The starting design is a nanobody (VHH) modelled against a gamma-glutamylcyclotransferase family protein from Aestuariivivens sediminis, with CDR1 and CDR2 resting on target helices and CDR3 spanning helices and loops.

Target sequence, possibly one domain of the protein: MHSTNYLFVYGTLLSDVNNAMSKFLETHSEYVGKGYFPGKLYMVDWYPGAIAIKQGKNKVFGRIYRMSNAQKVLEVLDGYEGIDEGLYKRHIMEVFLESKTVYNCWVYLYNQPITDLEQIQSGDFLNP

Starting nanobody: QVQLVESGGGSAQPGGSLRLSCAVSGSLSGAFTVGWFRQAPGKQRELVARILSGTDETNYADSVKGRFTISRDNGWNTVYLQSNSLKPEDSAVYYCNVRLFHKGYPDDRDYWGQGTQVTVSS

Structure prediction before any mutation:
Amino acid sequence: MHSTNYLFVYGTLLSDVNNAMSKFLETHSEYVGKGYFPGKLYMVDWYPGAIAIKQGKNKVFGRIYRMSNAQKVLEVLDGYEGIDEGLYKRHIMEVFLESKTVYNCWVYLYNQPITDLEQIQSGDFLNP
Amino acid sequence: QVQLVESGGGSAQPGGSLRLSCAVSGSLSGAFTVGWFRQAPGKQRELVARILSGTDETNYADSVKGRFTISRDNGWNTVYLQSNSLKPEDSAVYYCNVRLFHKGYPDDRDYWGQGTQVTVSS
Repeated sequence: MHSTNYLFVYGTLLSDVNNAMSKFLETHSEYVGKGYFPGKLYMVDWYPGAIAIKQGKNKVFGRIYRMSNAQKVLEVLDGYEGIDEGLYKRHIMEVFLESKTVYNCWVYLYNQPITDLEQIQSGDFLNP
Repeated sequence: QVQLVESGGGSAQPGGSLRLSCAVSGSLSGAFTVGWFRQAPGKQRELVARILSGTDETNYADSVKGRFTISRDNGWNTVYLQSNSLKPEDSAVYYCNVRLFHKGYPDDRDYWGQGTQVTVSS
């Protein structure tokens, strides 16, 4: 899959954070629901970063949004997430709801070393 | 890194028009806004209009809606404020602003021009 209108966010883009970019996402998308993907969540600084995992039971919890104009929204968000500097990378991943429905979502995955970072064991940035 | 030079200010009669320009030198990429703020004597600096990278979404202060229009060239080298139906309360120093949004910086980064005076006779 090469594109989707769905975005899964798990960190500073969550509406609860209420910063300029979380407000931008909120006004350019429709909330779909809560979901997760198999991964580990780390505290990087004031913001978290997630990696995907192939094995284990760790989950990264967050929310799914349907973007009204994915190309334009992602152009802005890629800048915020430091894609050009390699801070994060953007991948399409399967994200699971409690209903077992699966969405193919864009996800910003952390793209720097994690060896010295503290894992957020809950996988949930708002409920560490 | 980013330098901003305003031009196009001056005097106008009520109901007149002025076109302000902001020359942007340096590179703009990623998530940013370019906009206009103004400050009258004894008042706080206030947003007039801004335009967002990527989407070109615009925001205007209620006091200028329908009278002022922000625009840009294709390369973000110049951002304009077309100010029509000017009123004495529009008199202020107008500043160009660039705000960068980046997750790695806990505070947004602002760049400001030196300002250009707009005076509308009463």

Numbering runs sequentially along each chain, not by an antibody scheme. In CDR1, A31 lies against target V76 and Y80. In CDR2, L52 and T55 share target F24, T55 also meets target K72, and E57 hydrogen-bonds to target H28. In CDR3, F101 covers target A20 and M21, and H102 rests on target G82. The binder's K103 sits among target Y47, Y80, E81 and Y88, with a salt bridge to E81 and backbone hydrogen bonds to W46 and Y80.

All structures and outcomes here are computed: a model's assessment of the predicted interface decides each round, and nothing is measured.

Round 1 applies F101L+G104H to the starting design, and the predicted effect is strongly negative. Leucine keeps target M21 but loses A20. Histidine settles against target L87, which glycine only grazed, and binder P106 gains target W46. Losing the aromatic ring may outweigh these additions, although either edit could be responsible.

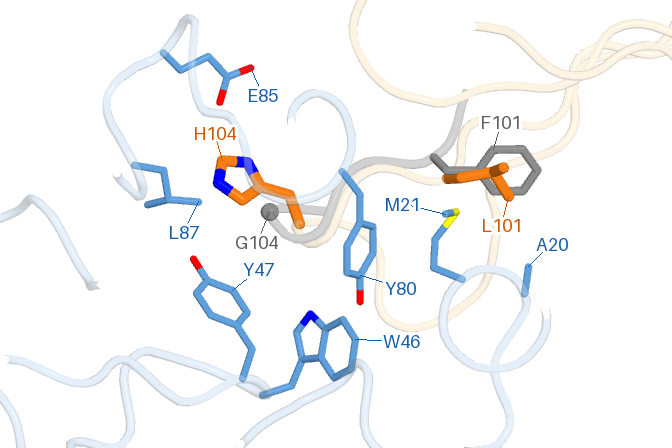
F101L+G104H near target A20, M21, W46 and L87, with old side chains in gray, new ones in orange and target residues in blue. In every panel, a dashed line is a polar contact in that particular model; only those that persist from model to model count as bonds in the text.

In round 2, T55W underperforms the starting design in silico. Tryptophan retains target F24 and K72, adds H28, N69 and V73, and hydrogen-bonds to H28. The wider contact does not explain the decline, though so large a ring may be awkward to accommodate against these helices.

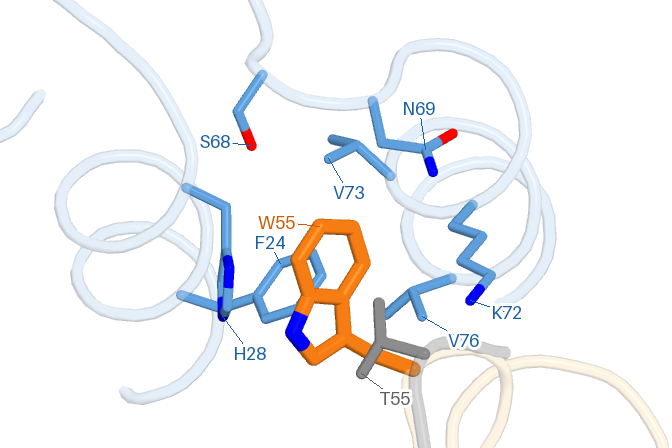
T55W among target F24, H28, N69, K72 and V73.

Round 3 tries L52A+S53L, which is expected to hurt badly. Beforehand, L52 lies on target F24 and S53 just brushes target V76; afterwards, the model cannot place the binder reliably. Alanine may leave the target's aromatic ring poorly covered, or the new leucine may crowd the helix beside it.

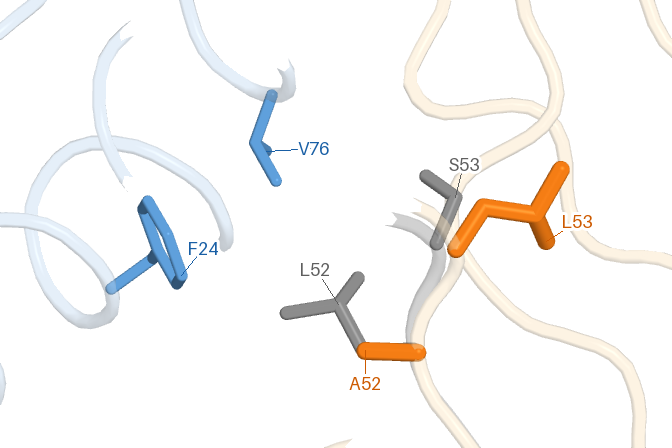
L52A+S53L laid onto the earlier pose, beside target F24 and V76.

With G54D in round 4, the nanobody is far less likely to bind, by the model. Glycine skims target K72, E75 and V76, while the variant has no dependable pose. Aspartate plausibly brings bulk into a narrow space and negative charge near target E75. The loop may also need a backbone shape that glycine adopts more easily.

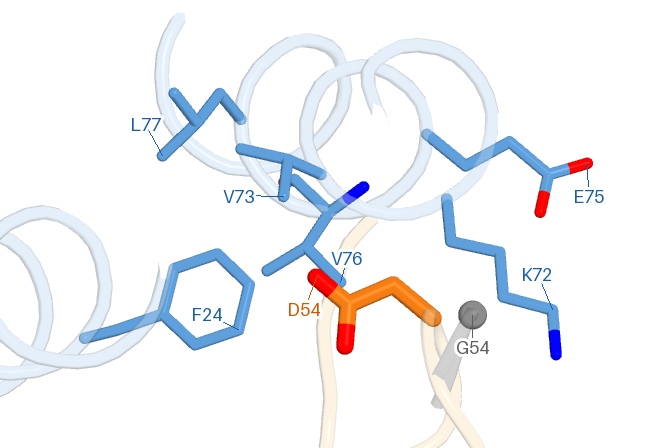
G54D superimposed on the earlier pose, with target F24, K72, E75 and V76.

H102T, in round 5, has a large negative predicted effect. Histidine rests on target G82, whereas the shorter threonine only grazes target G79 and Y80. Elsewhere, binder A31 loses target V76, binder T55 trades target F24 for V76, and binder K103 loses its backbone hydrogen bond to target W46. This spread suggests that position 102 influences how the whole nanobody sits.

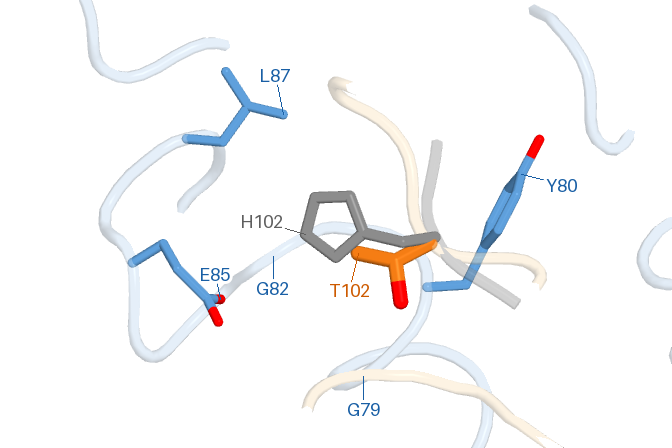
H102T beside target G79, Y80, G82 and E85.

Round 6 introduces F101R and underperforms by a wide margin in silico. Phenylalanine covers target A20 and M21, but with arginine no trustworthy placement emerges. A charged group is probably a poor match for this nonpolar patch, where it would give up water without finding an opposite charge.

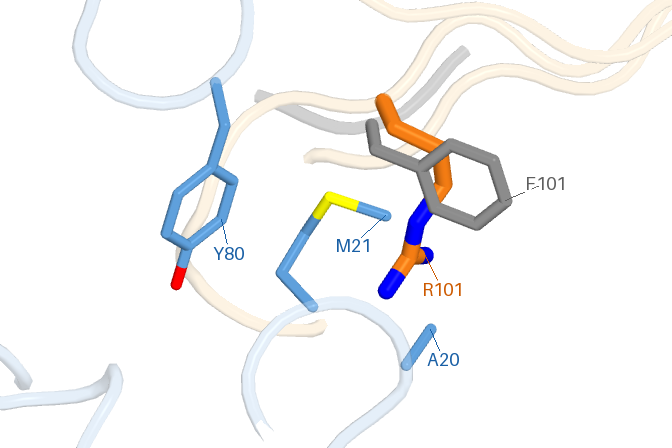
F101R laid onto the earlier pose, near target A20, M21 and Y80.

For K103N in round 7, the predicted effect is roughly neutral. The binder adopts a different pose, in which asparagine has only a faint contact with target Y80 in place of lysine's salt bridge, hydrogen bonds and aromatic neighbours. The tie thus compares two arrangements and does not show that lysine is dispensable in the original one. The starting design remains the running best.

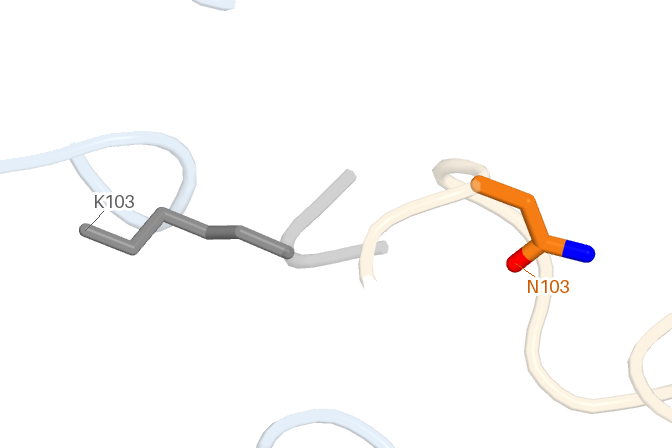
K103N with the old binder laid onto the new pose and no target residue close enough to draw.

Round 8 makes the edits E57Y+H102Y, and by the model binding becomes much less likely. The original residues supply a hydrogen bond to target H28 and a contact with target G82, and the variant's position is too uncertain to assign replacements. Either tyrosine could be too bulky for its site, but their effects cannot be separated.

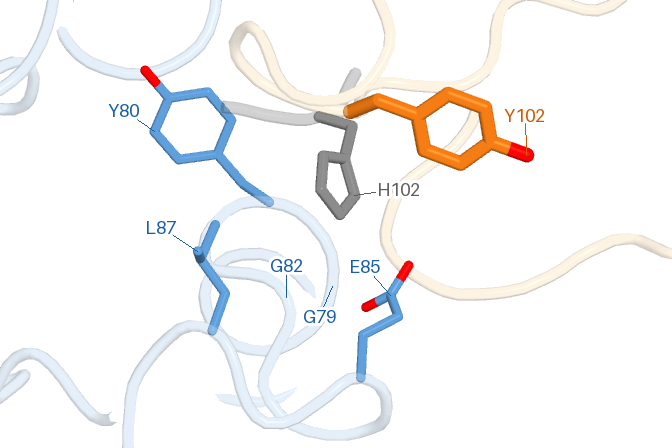
H102Y superimposed on the earlier pose, near target Y80, G82, E85 and L87.

In round 9, T55L+G104L outperforms the starting design in silico. L55 keeps target F24 and K72 and adds H28. L104 lies against target Y47 and L87, which glycine scarcely reached, and binder P106 gains target W46. Filling this hydrophobic site is a plausible benefit, though neither edit is tested alone. The P106 contact also appears in round 1, so it is no guarantee of improvement. Both edits enter the running best.

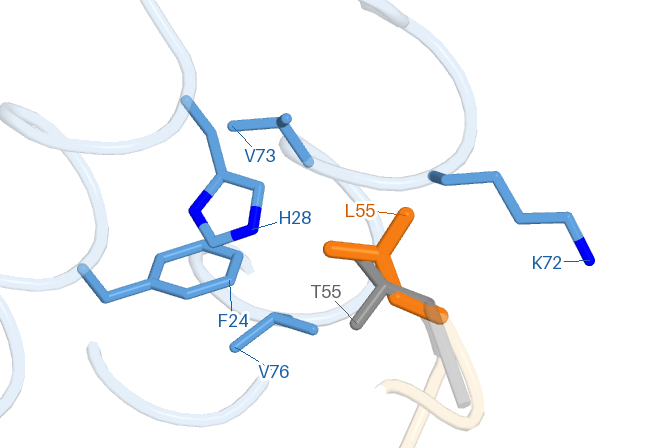
T55L against target F24, H28, K72, V73 and V76.

Y105R, added in round 10, is expected to hurt. Tyrosine lightly touches target W46, while arginine finds no lasting partner. The decline comes despite new contacts between binder A31 and target M21 and between binder L55 and target N69. Tyrosine might help shape CDR3, but the contacts leave the cause open.

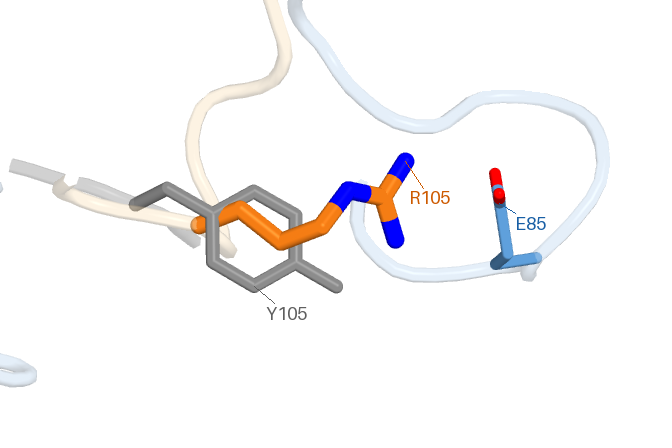
Y105R with target E85.

Round 11 tests K103Q+Y105L, with a sharply negative predicted effect. In the running best, K103 bonds to target W46, Y80 and E81, and Y105 brushes W46; the variant cannot be positioned with confidence. Glutamine cannot preserve the salt bridge, which may matter. However, asparagine also removes the charge in round 7 at no evident cost, so the edit at 105 or the combination may be responsible.

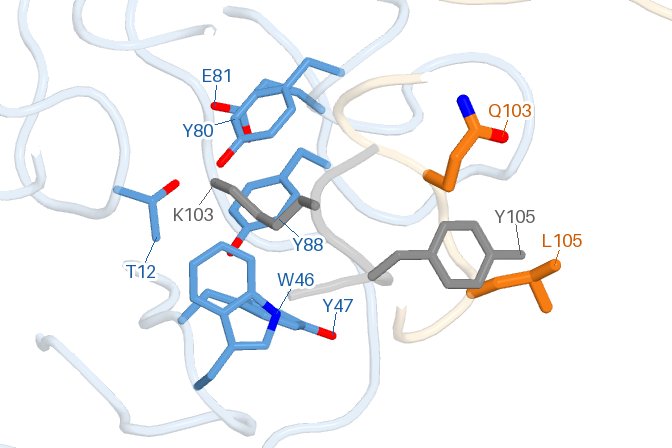
K103Q+Y105L laid onto the earlier pose, among target W46, Y47, Y80, E81 and Y88.

With L55T+D107E in round 12, the design is more likely to bind than the running best, by the model. The restored threonine keeps target F24 and K72 and gives up H28. Neither aspartate nor the longer glutamate at binder position 107 holds a target contact, so the interface offers no clear explanation. Leucine at 55 is evidently not required, and the new running best carries G104L+D107E relative to the start.

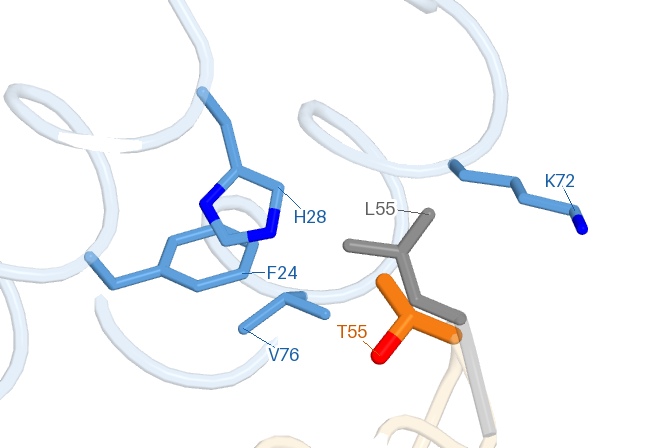
L55T beside target F24, H28, K72 and V76.

D56G+Y105W underperforms in silico in round 13. Binder position 56 has no persistent target contact before or after, and tryptophan grazes target W46 just as tyrosine does. The cost may lie within the nanobody, perhaps in a looser CDR2 or a ring that fits CDR3 less well.

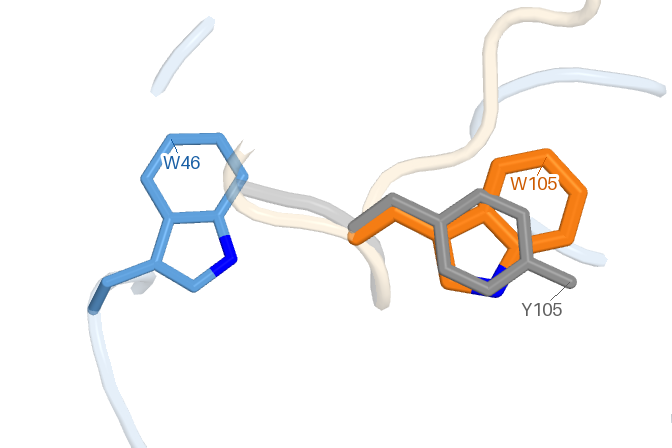
Y105W next to target W46.

Round 14 brings F101P+Y105K, which is expected to hurt greatly. The pose changes: binder residue 101 leaves target A20 and M21 for E85 and L87, and lysine at 105 loses tyrosine's slight touch on target W46. Proline both removes the aromatic ring and restricts the backbone, which could redirect CDR3, although the lysine may contribute.

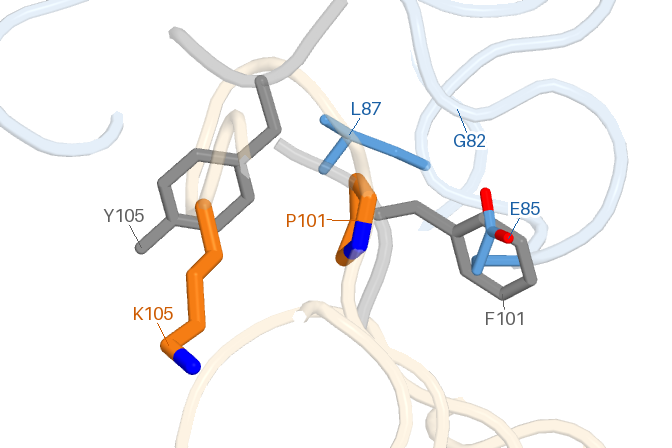
F101P+Y105K with the old binder laid onto the new pose, near target G82, E85 and L87.

The edits of round 15, F101V+Y105W, have a negative predicted effect. Valine touches target M21 and Y80 but misses A20, and tryptophan again only skims target W46. Binder A31 shifts from target Y80 to M21, and binder H102 loses target G82. As with leucine, a smaller hydrophobic residue at 101 seems to cover the patch incompletely, but Y105W also features in round 13 and may share the blame.

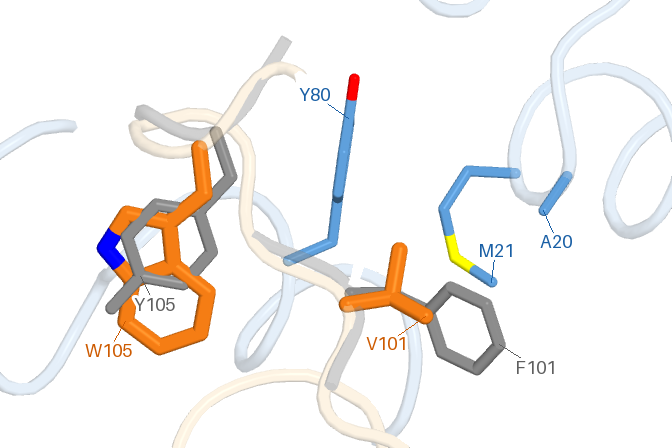
F101V+Y105W with target A20, M21 and Y80.

In round 16, L100I is expected to help. Neither isomer makes steady contact with the target, and binder H102 stops resting on target G82, so the contacts do not account for the gain. Isoleucine branches closer to the backbone and may favor a useful CDR3 conformation. This edit, tested alone, joins the running best.

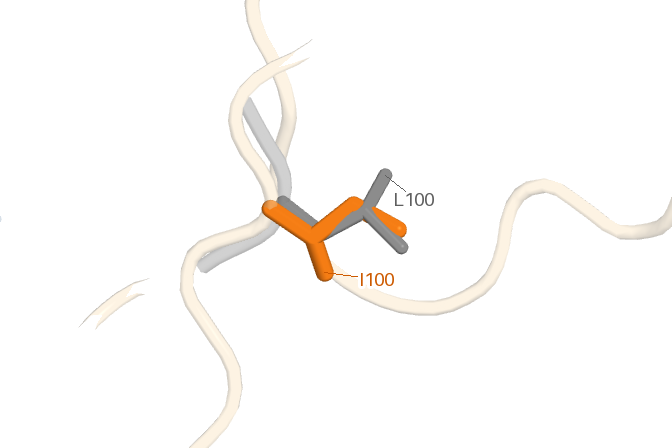
L100I, with no target residue near enough to be drawn.

Round 17 tries A31V+Y105H, which underperforms heavily in silico. Alanine at this stage touches only target V76, whereas valine also reaches M21 and Y80. Histidine keeps the marginal contact with target W46, but binder L104 loses target Y47. Extra bulk in CDR1 may nudge CDR3 out of place, though the histidine could also disturb that loop.

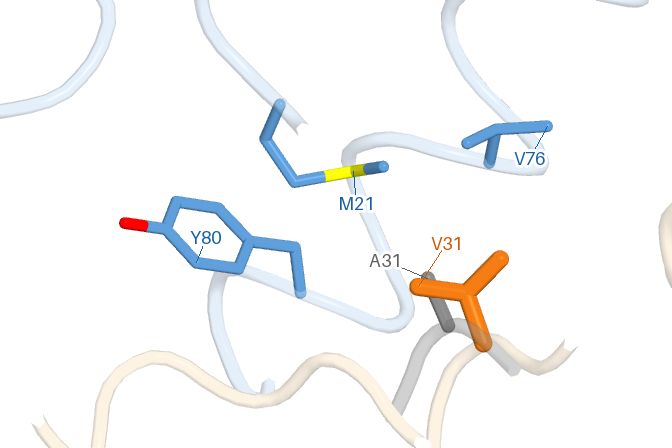
A31V among target M21, V76 and Y80.

The overall best is the design from round 16, carrying L100I+G104L+D107E. It far outperforms the start in silico, and its interface is predicted with confidence.

Final nanobody: QVQLVESGGGSAQPGGSLRLSCAVSGSLSGAFTVGWFRQAPGKQRELVARILSGTDETNYADSVKGRFTISRDNGWNTVYLQSNSLKPEDSAVYYCNVRIFHKLYPEDRDYWGQGTQVTVSS

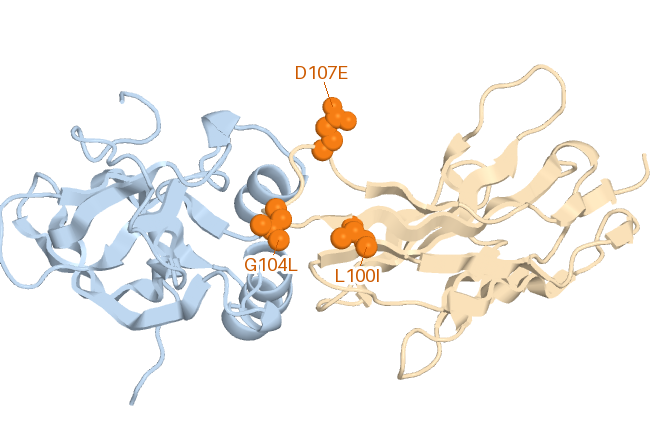
The whole final complex, with the target in pale blue, the binder in pale orange and side chains that differ from the start as orange spheres.

The predictions favor a binder whose CDR3 covers two hydrophobic patches: phenylalanine at 101 on target A20 and M21, and leucine at 104 on target Y47 and L87, with P106 against target W46. Between them, K103 lays its long side chain among the target's tyrosines, pairs with target E81 and makes backbone hydrogen bonds to target W46 and Y80; asparagine matches it only in another pose. Histidine is preferred at 102, where it ends up hydrogen-bonded to target E85. Away from direct contact, isoleucine is favored at 100, and glutamate at 107 is at least compatible. Tyrosine is the safest choice at 105, since every variant replacing it fares worse, though usually alongside another edit.

Along the target helices, the favored binder keeps alanine at 31 against target V76, glycine at 54, leucine at 52 and a modest side chain at 55 over target F24, and glutamate at 57 for target H28. The predictions argue most directly against aspartate at 54, tryptophan at 55, arginine at 101 or 105, and threonine at 102. Paired edits also caution against shrinking 52 or 101 and enlarging 31. On this helical surface, a larger side chain that touches more of the target does not reliably improve predicted binding.